# Designing a minibinder against a CBS domain-containing protein

The target was a CBS domain-containing protein from a Chloroflexota bacterium.

Target sequence: MIDYKPGKQAWYEENEPREGKAVDEIWIGDVAGSEVPTCSPTETIGDIRRRTGGWDTCVVVDSKGVVLGLLRKKELDADPKATAEQVMRPGPKTFRPNVTLEELLKSMRDHEIQTNSLVTTAEGRLLGVISRADAEATLAHEQAAETRTDS

Starting minibinder: PPPPPPYYPSPAAFDYNLKRLERFGDLDQLDYFYYWLYEEGKDNYEYYYYYFKKLKEIVKKLKKKKQ

Modelled complex:
Amino acid sequence: MIDYKPGKQAWYEENEPREGKAVDEIWIGDVAGSEVPTCSPTETIGDIRRRTGGWDTCVVVDSKGVVLGLLRKKELDADPKATAEQVMRPGPKTFRPNVTLEELLKSMRDHEIQTNSLVTTAEGRLLGVISRADAEATLAHEQAAETRTDS
Amino acid sequence: PPPPPPYYPSPAAFDYNLKRLERFGDLDQLDYFYYWLYEEGKDNYEYYYYYFKKLKEIVKKLKKKKQ
């Protein structure tokens, strides 16, 4: 019986040692912020808004930290008595931490993504979030550093 | 269930979202669910087809209740 899960990058992501990366390769796992708000699917929007303050994003996770969905500004403006699971969207596309910044930005451009991307383990456990703005700024900064020469 | 694809969502996320669609009957999210399933599962035929069939059954139930 053939295994329908062909050789995949995923089984290397959590335990692969980081050796001698190329100068131009920046991995999103090294850039993603880990302080994104999270919530359970049964929390009410009212309770979430009180706890998270002025954030416009909250990641809905299960008890193991596996991403179930996402609340953006529209969902956070919903009925305060509704639960996260009633209004959340299915999770957006997620990325593994050893995806390069250039690969992420290409995907964002191809799909016209203007918001955040989630970084997760192969099992779907949330590791962090990286915005398009932060990804672009980080790449621009690295490119400027590479072109700087002492003349 | 089939092994997960190399990209999110996990089987747990698919199962949860299918259950909540059935529980809450939110047909407004249906196109988003089809898009999500297609985009996240298309590179794994068995994973895509397994959950696509489950989604179709839930949609049939929801449409019957709306008659």
């Amino acid at each position: 019986m053939i295994d329908y899960k062909p050789g995949k990058q995923a089984w290397y992501e959590e335990n692969e040692p980081r050796e001698g990366k190329a100068v131009d390769e920046i991995w999103i796992g090294d850039v993603a912020g880990s302080e994104v708000p999270t919530c359970s699917p049964t929390e009410t929007i009212g309770d979430i808004r009180r706890r998270t303050g002025g954030w416009d994003t909250c990641v809905v996770v299960d008890s193991k930290g596996v991403v179930l969905g996402l609340l953006r500004k529209k969902e956070l403006d919903a009925d305060p008595k509704a639960t996260a699971e009633q209004v959340m969207r299915p999770g957006p596309k997620t990325f593994r931490p050893n995806v390069t910044l250039e690969e992420l930005l290409k995907s964002m451009r191809d799909h016209e993504i203007q918001t955040n991307s989630l970084v997760t383990t192969a099992e779907g456990r949330l590791l962090g979030v990286i915005s398009r703005a932060d990804a672009e700024a980080t790449l621009a900064h690295e490119q400027a550093a590479e072109t700087r020469t002492d003349s | 269930p089939p092994p997960p694809p190399p990209y999110y969502p996990s089987p747990a996320a698919f199962d949860y979202n299918l259950k909540r669609l059935e529980r809450f009957g939110d047909l407004d999210q249906l196109d988003y669910f089809y898009y999500w399933l297609y985009e996240e599962g298309k590179d794994n035929y068995e994973y895509y087809y397994y959950y696509f069939k489950k989604l179709k059954e839930i949609v049939k139930k929801l449409k019957k209740k709306k008659q």

All structures and binding outcomes here were computed, and none was checked by experiment.

1. The first mutant combined P to A at position 6, N to R at position 17 and R to Q at position 23, and was a poorer predicted binder than the starting design. Binder N17 had hydrogen-bonded to the target's L68 backbone, R23 had formed a salt bridge with target E85, and P6 had grazed target R96. The mutant could not be placed reliably on the target, and no single replacement could be blamed.

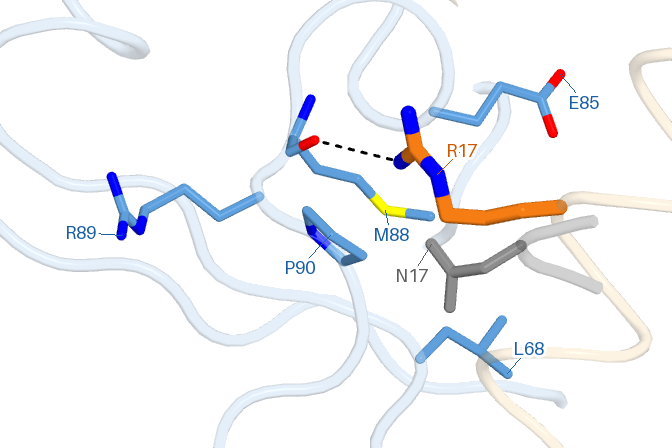
N to R at position 17 near target L68, E85, M88, R89 and P90, with the old side chain gray, the new one orange and target residues blue. Throughout, dashed lines are the polar contacts of just the one model drawn; the text follows the consensus of the predictions, so the two can differ.

2. Replacing Y with F at position 8 increased predicted affinity, making this mutant the current lead. The loop residue lost its backbone hydrogen bond to target T94 and only brushed A122, which did not explain the gain. The benefit may have come from elsewhere: binder Y7 settled against target R96, and binder E39 and E40 gained hydrogen bonds to target H111 and K93, respectively.

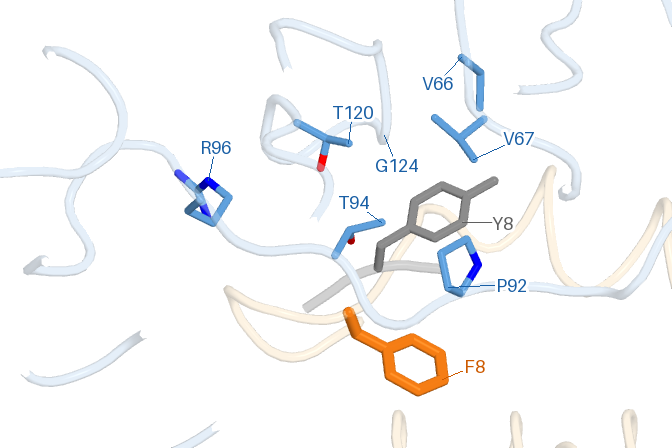
Y to F at position 8, with target P92, T94, R96 and T120.

3. Y to E at position 7, P to I at position 9 and N to S at position 44 were together predicted to be beneficial, and all were kept. The binder shifted on the target. Position 7 left target R96 and V99 to lie along K93 and F95, forming a salt bridge with K93 and a hydrogen bond with S107. Binder I9 met target G91 and K93, while position 44 made no lasting contact. Individual contributions could not be separated.

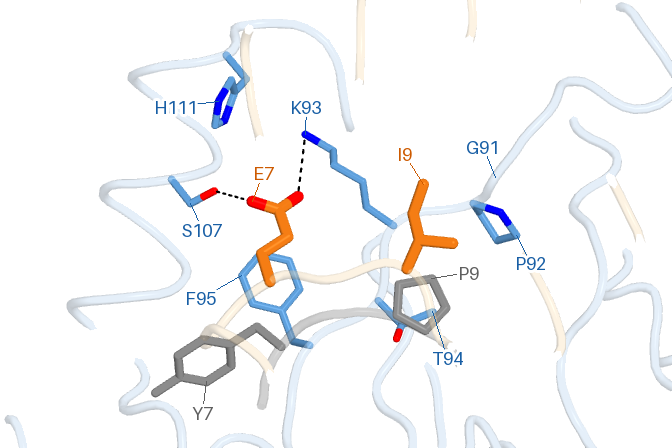
Y to E at position 7 and P to I at position 9, with target G91, K93, F95 and S107.

4. R to Q at position 20, in the first helix, lowered predicted affinity. Arginine had lain against target M88 and hydrogen-bonded to the backbones of E85, M88 and R89. Glutamine bonded only to E85, probably being too short to span that stretch, and binder F24 also lost touch with target E85 and Q86.

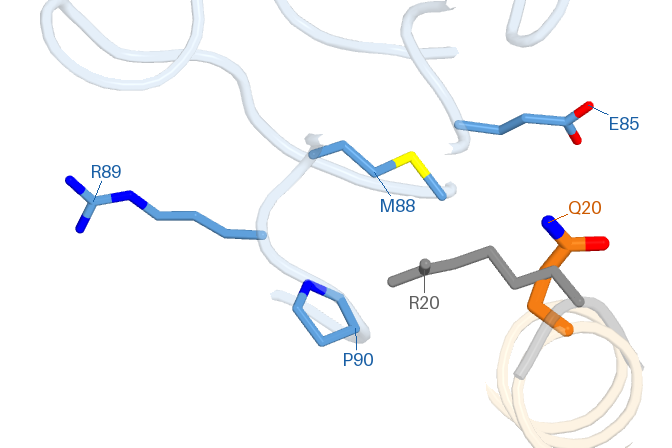
R to Q at position 20, with target E85, M88, R89 and P90.

5. F to I at position 8 was predicted to be neutral, and F was retained. In the current lead, its ring rested against target T94, F95, R96 and A122. Isoleucine gave up that packing but kept the backbone-to-backbone hydrogen bond with T94. The main chain may matter more here, though new contacts from binder W36 and E40 could have compensated.

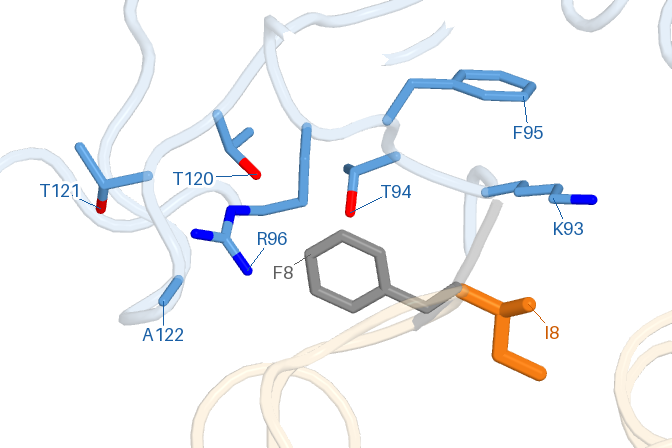
F to I at position 8, with target T94, F95, R96 and A122.

6. With N to V at position 17, predicted affinity decreased. Valine still touched target P90, but lacked the amide that had bonded to the backbones of L68 and G91. Binder Y16 and R20 lost contacts too, suggesting that asparagine helped seat the first helix.

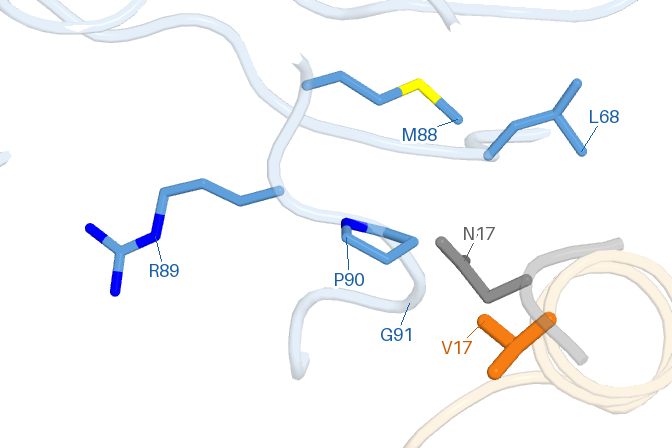
N to V at position 17, with target L68, P90 and G91.

7. A to M at position 13 gave a better predicted binder, which became the current lead. Alanine, in the first helix, had scarcely reached target V67, L68 and G91. Methionine nestled against all of them and P92, plausibly filling a hydrophobic gap. Meanwhile, the salt bridge to target K93 passed from binder E7 to E40.

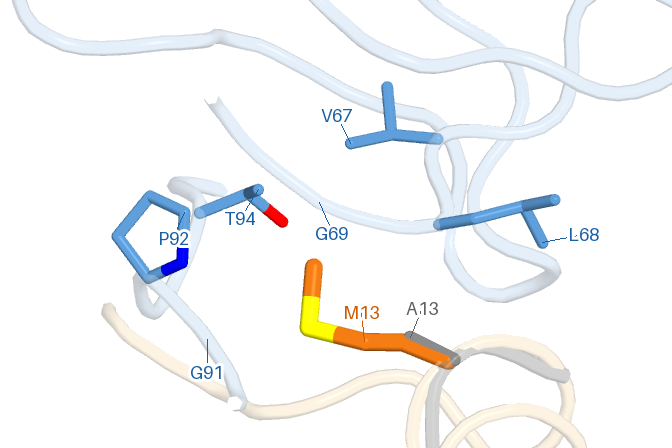
A to M at position 13, with target V67, L68, G91 and P92.

8. Predicted affinity rose with P to I at position 6, and this mutant took over as the current lead. Proline had offered a backbone hydrogen bond to target R96. Isoleucine also bonded to R96 and added packing against F95, V99 and E103, probably covering a largely nonpolar patch. Next door, binder E7 gained a hydrogen bond to target H111.

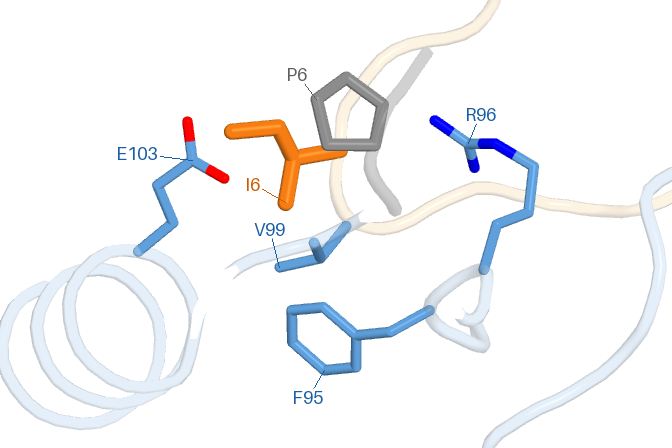
P to I at position 6, with target F95, R96, V99 and E103.

9. F to H at position 33, in the second helix, was predicted to be strongly deleterious. Both rings touched target P90, so the contacts did not account for the drop. The smaller, more polar histidine may have been a poorer partner for proline's hydrocarbon ring.

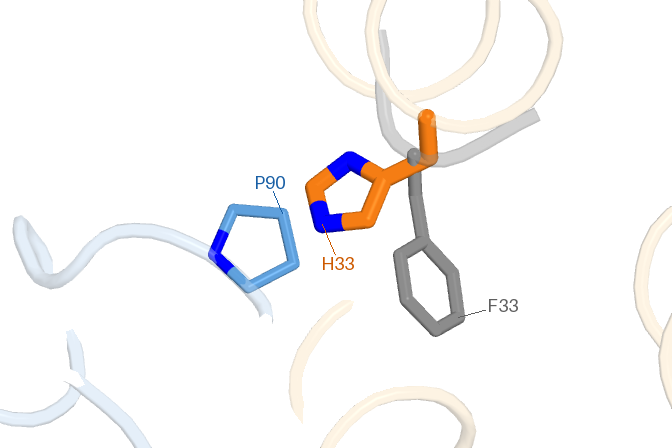
F to H at position 33, with target P90.

10. Changing I to K at position 6 cut predicted affinity sharply. Lysine kept a backbone bond to target R96 and contact with V99, but lost F95 and E103. A flexible, charged side chain seemed ill-suited to the patch that isoleucine had covered.

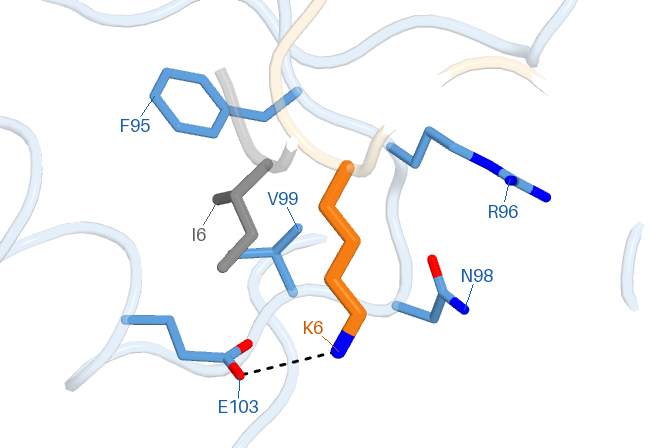
I to K at position 6, with target F95, R96, V99 and E103.

11. F to W at position 33 produced a much poorer predicted binder. Contact with target P90 again survived, leaving the cause unclear. Since both a larger and a smaller ring fared badly, the site probably favored phenylalanine's particular shape and wholly nonpolar character.

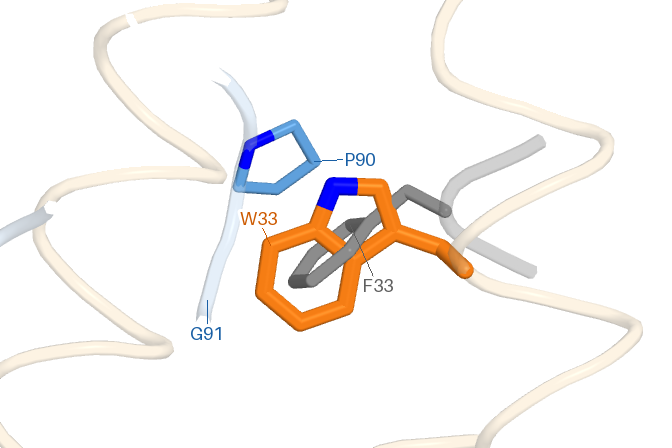
F to W at position 33, with target P90 and G91 and the old binder laid onto the new pose.

12. I to K at position 6, Y to E at position 32 and K to R at position 61 together caused a large fall in predicted affinity, despite new salt bridges from binder K6 to target E103 and from binder E32 to target R89. Position 6 lost its packing with target F95, and position 32 with P90, while position 61 stayed off the interface. K6 had been very costly alone, and the added charge pairs did not rescue it.

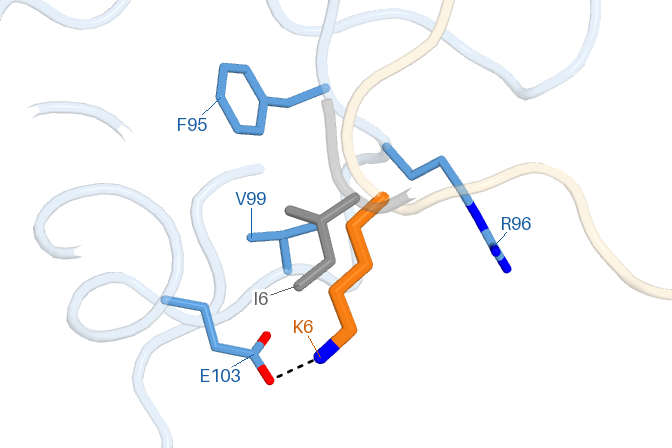
I to K at position 6, with target F95, R96, V99 and E103.

13. Combining Q to L at position 29, W to I at position 36 and Y to D at position 50 was predicted to be highly deleterious. Binder L29 reached target P90, but I36 lost the hold that tryptophan had on P90 and G91. Position 50, in the third helix, had no stable target contact either way. This mutant could not show which replacement was responsible.

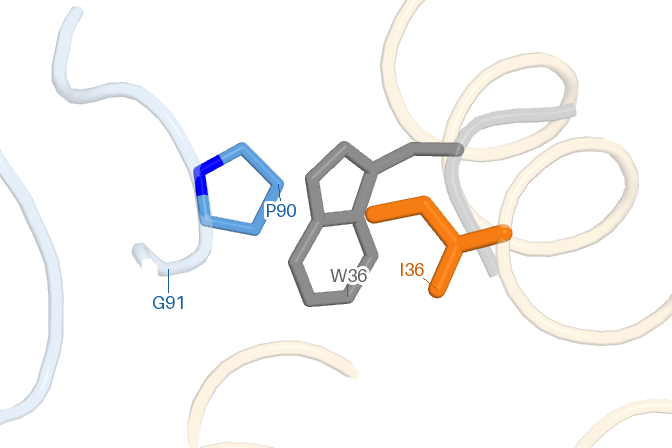
W to I at position 36, with target P90 and G91.

14. On its own, Q to L at position 29 also reduced predicted affinity greatly, so it could have accounted for the previous result. Glutamine had only skimmed target Q86, whereas leucine leaned on P90, and binder I6 lost its bond to target R96. These changes gave no clear explanation, but an extra hydrophobic contact was evidently no guarantee of improvement.

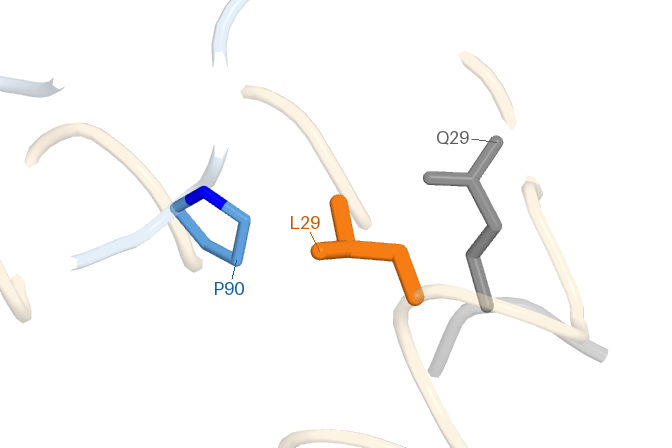
Q to L at position 29, with target P90 and the old binder laid onto the new pose.

15. Y to A at position 32 left predicted affinity about the same, and the current lead stood. Alanine gave up tyrosine's contact with target P90, suggesting that this ring contributed little, perhaps because binder F33 and W36 already covered the proline.

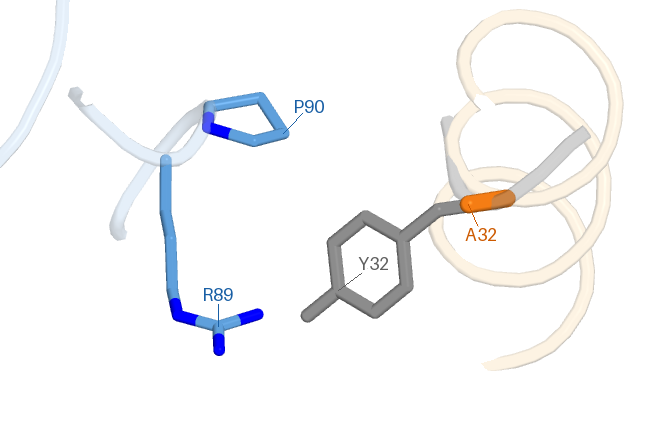
Y to A at position 32, with target R89 and P90.

16. E to R at position 7 was predicted to be deleterious. Arginine touched target K93, F95, H111 and I113, but lost glutamate's hydrogen bonds to S107 and H111. It also brought a positive charge close to K93, and repulsion probably outweighed the added packing.

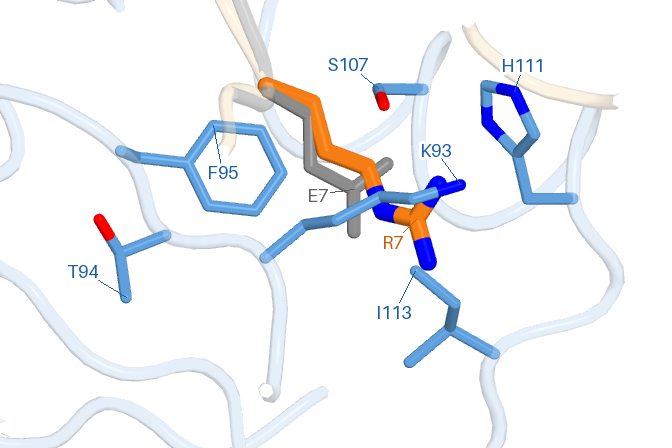
E to R at position 7, with target K93, F95, S107, H111 and I113.

17. Predicted affinity dropped steeply with W to H at position 36. Histidine, like isoleucine earlier, made no lasting target contact. Tryptophan's broad ring system was probably needed to reach target P90 and G91 from the second helix.

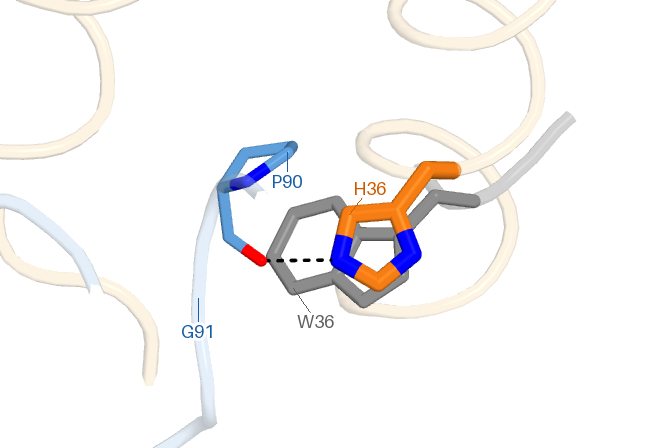
W to H at position 36, with target P90 and G91.

The best design was mutant 8, a far better predicted binder than the start, with a confidently modelled interface. It carried I6, E7, F8, I9, M13 and S44.

Final minibinder: PPPPPIEFISPAMFDYNLKRLERFGDLDQLDYFYYWLYEEGKDSYEYYYYYFKKLKEIVKKLKKKKQ

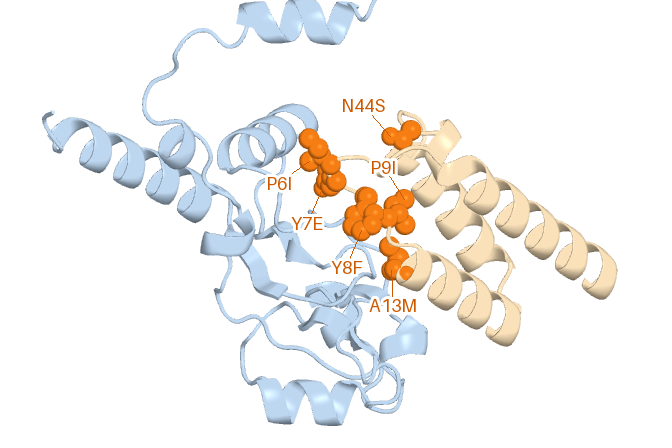
The final complex, with the target pale blue, the binder pale orange and side chains that differ from the start as orange spheres.

The predictions favor a binder whose N-terminal loop follows target K93 to R96, making backbone hydrogen bonds to T94 and R96. Position 6 suits a hydrophobic side chain such as isoleucine against target F95 and V99, and position 7 suits glutamate near target K93, S107 and H111. Positive charge is best avoided at both, while position 8 accepts F or I.

In the first helix, the models favor methionine at 13 against target V67 and L68, with N17 and R20 bonding to exposed target backbone. Binder R23 and E40 form salt bridges with target E85 and K93, though neither was tested alone. In the second helix, F33 and W36 are the preferred cover for target P90, while Y32 appears dispensable. Smaller side chains at 20 or 36, valine at 17, histidine or tryptophan at 33 and leucine at 29 are all predicted to weaken binding.